# Side-chain swaps in a minibinder against VapC

The target is the tRNA(fMet)-specific endonuclease VapC from the Terrabacteria group.

Target sequence: MYLLDTDHITLLARSGEEGERIRQRVLLAPEGEVSASIVSYEEQMRGWLAQLNRISAVNQQAIYYTRLEENLRFYNQIPLISFDTAVVEQFQALWVQRIRIGTMDLKIAATALAHDATLLTRNAKDFSKVPGLRLEDWSIGLPE

Starting binder sequence: SSRSSELFKKIVSYLKRYYESGASSGLVHLALRTAEFYIERSRNRERVRELRRLIRRVRAKLRR

Folding the sequences together gives this model.
Amino acid sequence: MYLLDTDHITLLARSGEEGERIRQRVLLAPEGEVSASIVSYEEQMRGWLAQLNRISAVNQQAIYYTRLEENLRFYNQIPLISFDTAVVEQFQALWVQRIRIGTMDLKIAATALAHDATLLTRNAKDFSKVPGLRLEDWSIGLPE
Amino acid sequence: SSRSSELFKKIVSYLKRYYESGASSGLVHLALRTAEFYIERSRNRERVRELRRLIRRVRAKLRR
């Protein structure tokens, strides 16, 4: 089982070789093996809402509503992992161990641990601080 | 290569499922993007022709 970090979800939606490497690996994975966290959805939604709030010209808002729609479709088509009691317990265990990475990253790490998932991320520097967490970066290497 | 052939089959499978059944899938847009990448790199003219046909049909359906 794999869990996409927010950076992978962002790249997966964009043009370029990094996004293509992720897309190919997701398409080649067995159906249902690649998942996303509700925490990543929150993080991306906060970003889009912040952009909409800054833009007063309504004609310039249309692209952000399109991005919201695309984002909604993505999360509806992939297994979405909740932030439930099991994840909360993992988060609290990491917190008392003094694993100090960003709070959103720690929630994503806790989600991966609670589900025995390999976390797909570009940020091995921070996530390697989490004991027992498997990490992979699907944005590197050559697509075939 | 066998990975390239497996990728082609996966792309076709996702695009055909969407076109034939209308099943919603976030993976259809990933398959579309990877199909375009595949077309740019493939020397298999039959696969390229098939993917171009599927892309047109799927994109038309997505606009509805």

Every structure and every effect on binding described here comes from computation, not from experiment.

(1) The first mutant is Y14F + L30K + R41K. In the starting binder, Y14 on helix 1 rests against target L27. On helix 2, L30 sits among target L12, R23 and V26, while R41 has no lasting partner. According to the prediction, these swaps make the binder far worse at holding the target. The model finds no reliable placement for the mutant. A plausible cause is the lysine at position 30, which brings positive charge to a largely hydrophobic patch beside an arginine, but its effect cannot be separated from the others. The starting design remains the running best.

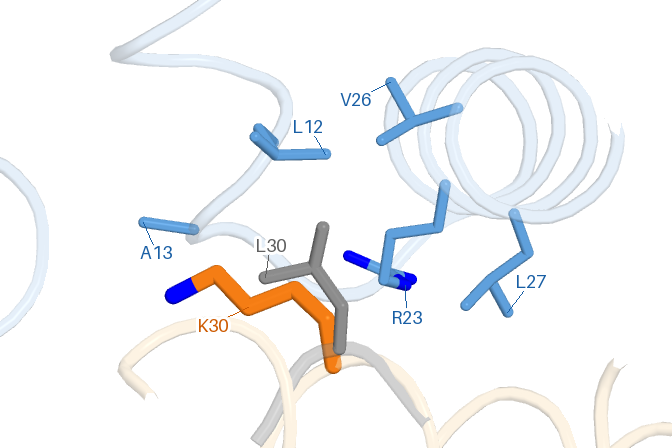
Binder swap L30K, with the old side chain in gray, the new one in orange, and target L12, A13, R23, V26 and L27 in blue. Dashes in these pictures mark polar contacts in a single prediction; the description keeps to bonds found in a majority of the models.

(2) In L7F + K10I + R41Y, two swaps fall on helix 1, where binder L7 lies against target Q24 and L28, and binder K10 also meets L28. Binder R41 has no regular contact. The combination may render the binder far less potent at binding the target than the running best. The bound arrangement is too uncertain to assign contacts. A rigid ring and a branched isoleucine might fit poorly around target L28, although none of the three swaps can be blamed individually. None is kept.

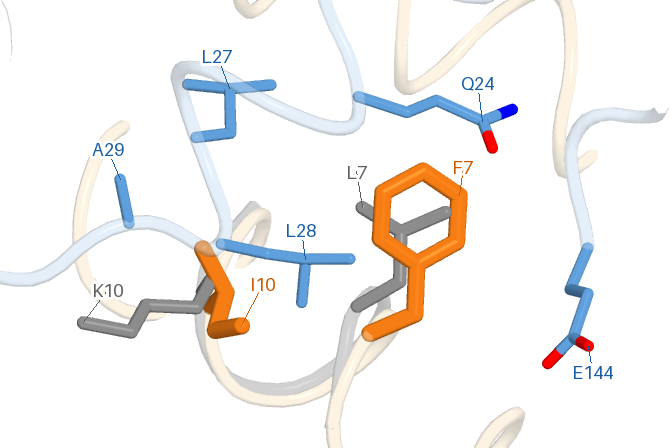
Binder swaps L7F and K10I, superimposed on the earlier design's pose, near target Q24, L27 and L28.

(3) L7Y changes only the binder leucine that touches target Q24 and L28. The L7Y variant is predicted to bind much less strongly. Tyrosine keeps the contact with target Q24 and forms a hydrogen bond to target E20, and binder R33 gains a contact with target A13. However, binder positions 7 and 3 both lose their packing against target L28. The likely lesson is that a new hydrogen bond does not repay the loss of a close fit between two leucines. L7 stays.

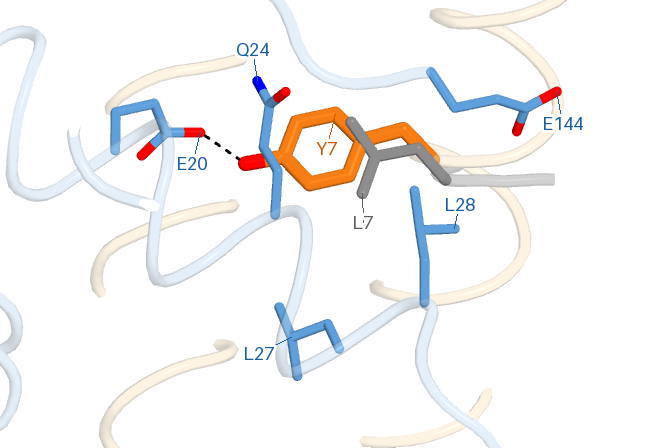
Binder swap L7Y beside target E20, Q24, L27 and L28.

(4) R3Q + L7Q + F37Y alters three contacting residues. Binder R3 touches target L28 and forms a salt bridge with E144, while lying near the like charge of target R25. Binder L7 meets target Q24 and L28, and binder F37 meets target E20 and P143. In this mutant, predicted target binding is greatly diminished. Q3 makes no lasting contact, Q7 only grazes target E20 and Q24, and Y37 lies against target G16 and E20. Contacts shift elsewhere too: binder H29 gains a hydrogen bond to target Q77, and binder T34 leaves target L27. The polar glutamines may loosen the grip of helix 1, and the mutant is set aside.

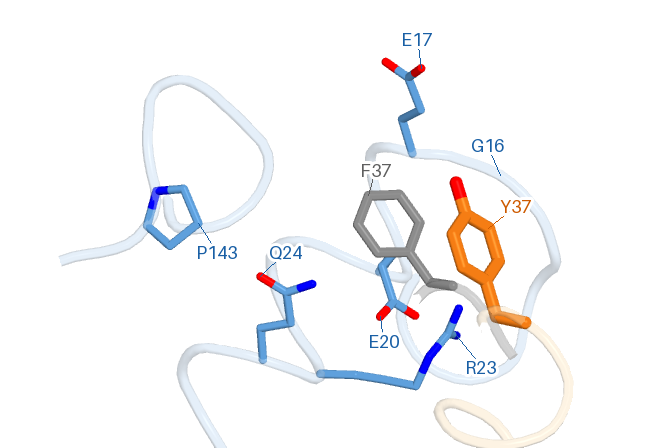
Binder swap F37Y with target G16, E17, E20 and P143.

(5) L7E + K10W + H29N replaces two binder residues that lean on target L28, along with H29, which has no consistent partner. Assuming the binder acquires these swaps, the complex is expected to be far less stable. No dependable binding geometry emerges. Glutamate is costly to remove from water and would suit the leucine's site poorly, but the bulky tryptophan or the asparagine could also contribute. The starting design is retained.

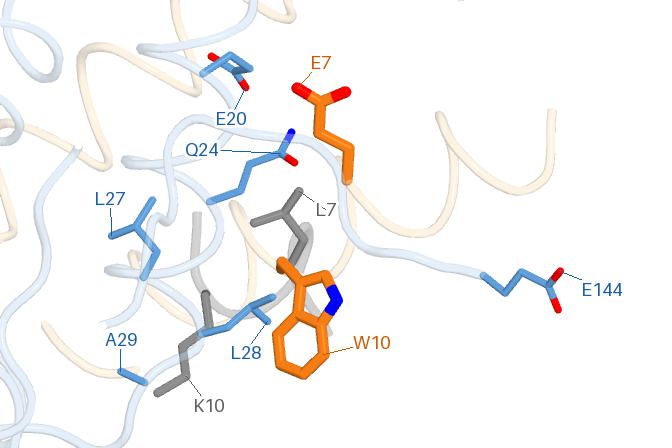
Binder swaps K10W and L7E near target Q24, L27, L28 and A29.

(6) L30I exchanges the binder leucine among target L12, R23 and V26 for its isomer. According to the prediction, L30I makes the binder better at holding the target. Isoleucine keeps the contacts with target L12 and R23 but meets L27 in place of V26, and binder L7 now reaches target L27 as well. Moving the branch closer to the backbone seems to improve the fit while preserving hydrophobic character. This mutant becomes the running best.

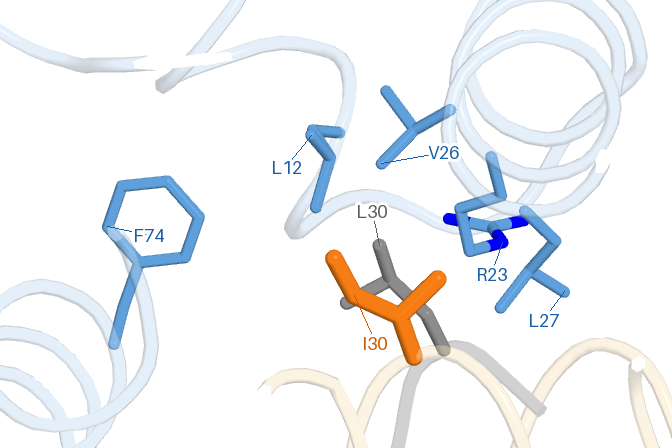
Binder swap L30I among target L12, R23, V26, L27 and F74.

(7) R33M replaces a binder arginine that hydrogen-bonds to the backbone of target A13 and lies against target R23, despite their like charges. In the model, R33M leaves the binder about as potent at binding the target as the running best. Methionine touches target A13, R14 and R23, while binder K10 loses contact with target L27 and L28. Added packing and relief of repulsion may roughly offset the lost interactions. R33 is kept.

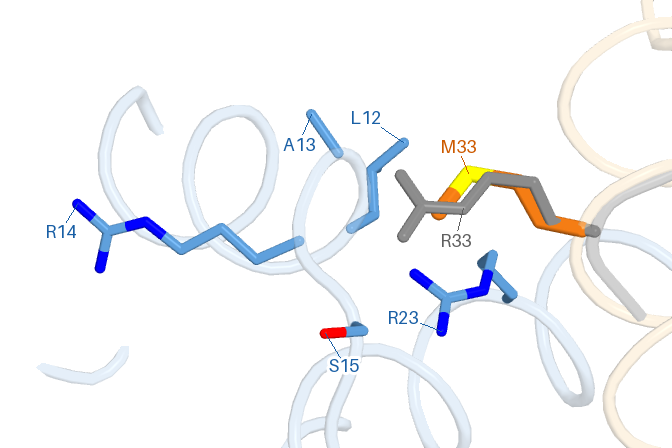
Binder swap R33M beside target A13, R14 and R23.

(8) L27Q + A31M + R33E involves that same arginine and two marginal contacts. The binder's own L27, in the loop, brushes target V26, L27 and Q77, and binder A31 just reaches target L27. This variant is predicted to bind far less strongly. Its position on the target is unresolved, so contacts offer no explanation. Glutamate might be expected to attract target R23, but any such benefit fails to rescue a combination that also makes the loop more polar and adds bulk at position 31. The L30I design stands.

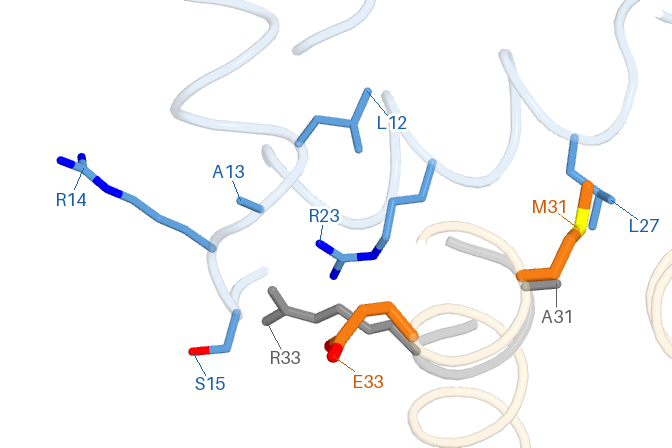
Binder swaps R33E and A31M with target A13, R14, R23 and L27.

(9) F37Y adds a hydroxyl to the binder ring that rests on target E20. In this mutant, computed target binding is essentially preserved. The ring still meets E20, and the tyrosine gains a hydrogen bond to target E17. That bond probably does little more than replace bonds both groups would otherwise make with water. The swap is not carried forward.

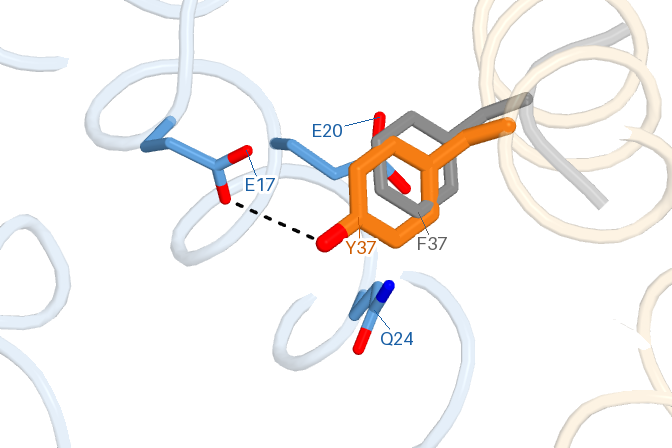
Binder swap F37Y near target E17, E20 and Q24.

(10) R3Y + E6R + S25E changes helix 1 and the loop. In the running best, binder R3 touches target L28 and E144, binder E6 touches target L28, and binder S25 has no stable contact. Assuming the binder acquires all three swaps, the complex is predicted to be more stable. Y3 hydrogen-bonds to target Q24 and lies against L28, P143 and E144. R6 only skims target L28, E25 only skims target R73, and binder L7 gives up target L27. The tyrosine's combination of broad packing and a polar bond is an attractive explanation, though its contribution is not isolated. All three swaps join L30I in the running best.

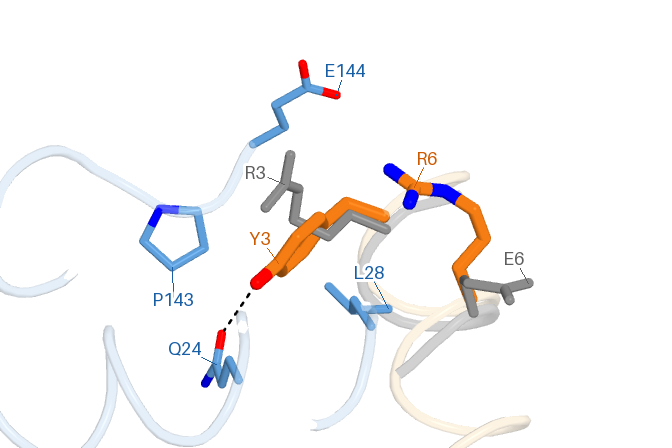
Binder swaps R3Y and E6R with target Q24, L28, P143 and E144.

(11) H29R + R33M + F37Y runs along helix 2. Binder H29 now touches target R73 and Q77, binder R33 bonds to the backbone of target A13 and R14 while resting on R23, and binder F37 meets target E20. According to the prediction, the swaps make the binder no better or worse at holding the target. R29 keeps target Q77 but sits near the like charge of R73. M33 touches only target R23, Y37 bonds to target E17, and binder L7 loses target L28. Trading one repulsion for another, and old hydrogen bonds for a new one, may leave little net change. The running best is unchanged.

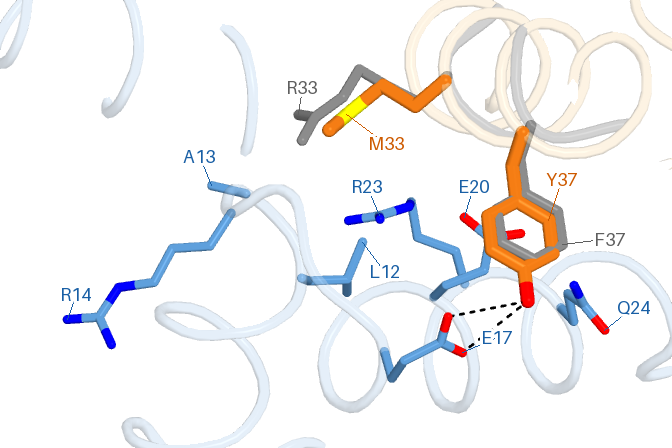
Binder swaps R33M and F37Y near target A13, R14, E17, E20 and R23.

(12) L7F puts an aromatic ring in place of the binder leucine adjoining target Q24 and L28. Relative to the running best, L7F is expected to render the binder far less potent at binding the target. The ring touches target Q24, L27 and L28, and binder F37 gains target G16. Yet binder Y3 loses target P143, binder K10 loses target L28, and binder R33 loses its bond to target R14. The larger side chain apparently makes its own contacts at the expense of the wider fit. With L7Y, this suggests that the site accommodates rings poorly. L7 is retained.

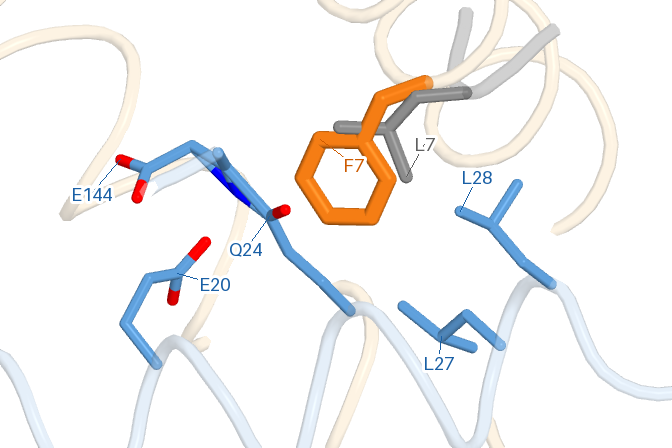
Binder swap L7F beside target Q24, L27 and L28.

(13) R33M is now made alone in the current running best, where the arginine bonds to the backbone of target A13 and R14 and touches R23. The R33M variant probably binds about as strongly, by the computed estimate. Methionine retains only target R23, while binder Y3 loses target P143 and binder L7 loses target L28. Removing the charge beside R23 may again compensate for lost contacts. The swap is not adopted.

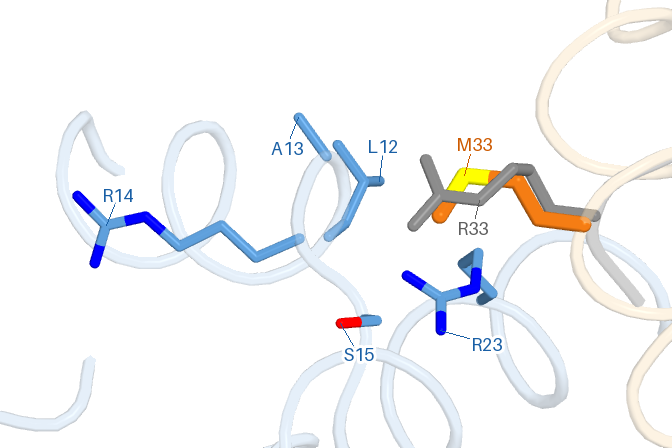
Binder swap R33M with target L12, A13, R14, S15 and R23.

(14) F37Y is also made alone in this background, where the phenylalanine lies against target E20. With this swap, modelled target binding is preserved. Tyrosine keeps that contact and once more bonds to target E17, supporting the inference that this hydrogen bond brings little net gain. F37 stays.

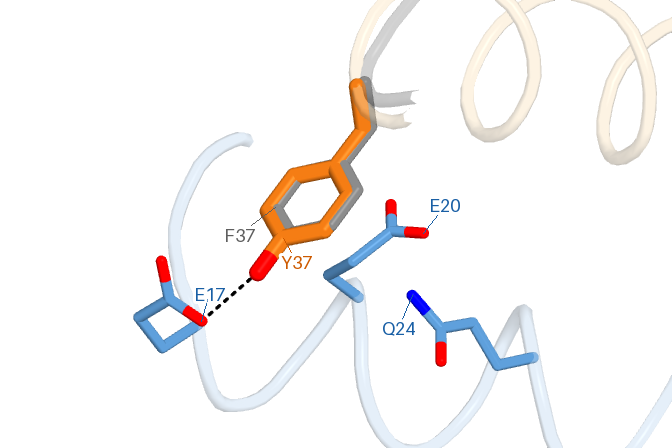
Binder swap F37Y beside target E17, E20 and Q24.

(15) Y3R + I30L + T34S restores two starting residues and removes a methyl group from a third position. Binder Y3 engages target Q24, L28, P143 and E144, and binder I30 meets target L12, R23 and L27. Binder T34 bonds to target E20 and touches both E20 and L27. Assuming the binder acquires these swaps, the complex is expected to be less stable. R3 bonds to target Q24 and the P143 backbone, and S34 still bonds to target E20. However, binder positions 3 and 7 lose target L28, positions 30 and 34 lose target L27, and R33 loses its bond to target R14. Poorer coverage of the two target leucines is a likely cause. The running best is kept.

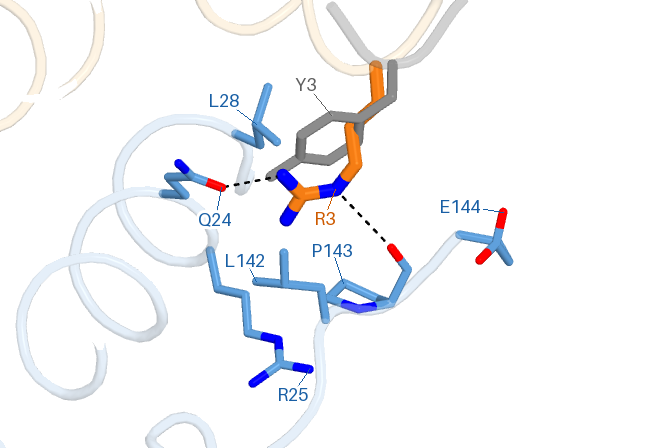
Binder swap Y3R among target Q24, R25, L28, P143 and E144.

(16) R33M + T34S + F37Y changes the binder arginine that engages target A13, R14 and R23, the threonine against target E20 and L27, and the ring on E20. According to the prediction, the binder holds the target about as well as before. M33 lies against target A13, R14 and R23, S34 keeps only the hydrogen bond to target E20, and Y37 rests on E20. Binder L7 loses target L28. Serine is tolerated in this company, which suggests, without proving, that the reversions at positions 3 and 30 account for the decline in mutant 15. These swaps are not carried forward.

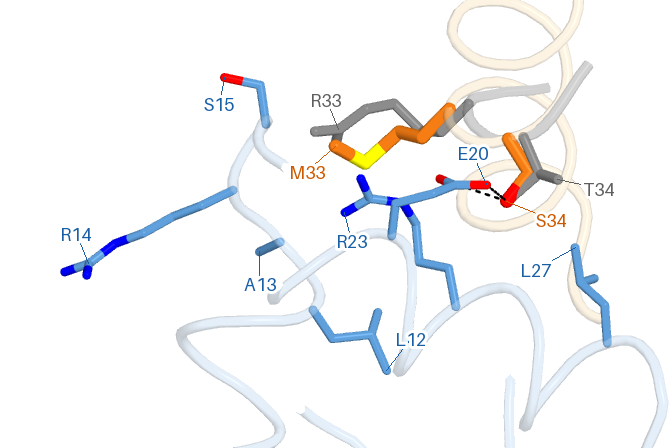
Binder swaps R33M and T34S near target A13, R14, E20, R23 and L27.

The best design overall is mutant 10, which carries R3Y + E6R + S25E + L30I and is predicted to bind better than the starting design.

Final binder sequence: SSYSSRLFKKIVSYLKRYYESGASEGLVHIALRTAEFYIERSRNRERVRELRRLIRRVRAKLRR

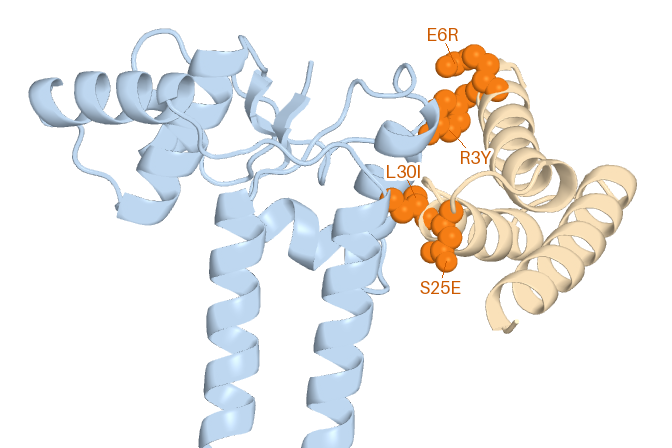
The whole final complex, with the target in pale blue, the binder in pale orange, and side chains that differ from the start as orange spheres.

The predictions favor a binder that fits closely around target L27 and L28 and the neighboring patch at L12 and R23. Binder Y3, L7 and K10 cover target L28, while binder K10, Y14, L27, I30 and T34 surround target L27. The clearest preferences are for aliphatic side chains of a particular shape: leucine at binder position 7 and isoleucine at position 30. Tyrosine at position 3 is favored in company with R6 and E25.

Polar contacts complete the modelled interface, including salt bridges from binder R17 to target E31 and from binder R41 to target E17, whose individual value is untested. Binder position 33 accepts arginine or methionine, position 37 accepts phenylalanine or tyrosine, and position 34 keeps its bond to target E20 with either threonine or serine. The predictions argue against aromatic rings at position 7 and, less directly, against polar or charged residues at positions 7 and 30. They also disfavor gaining a hydrogen bond at the cost of packing around the target's leucines.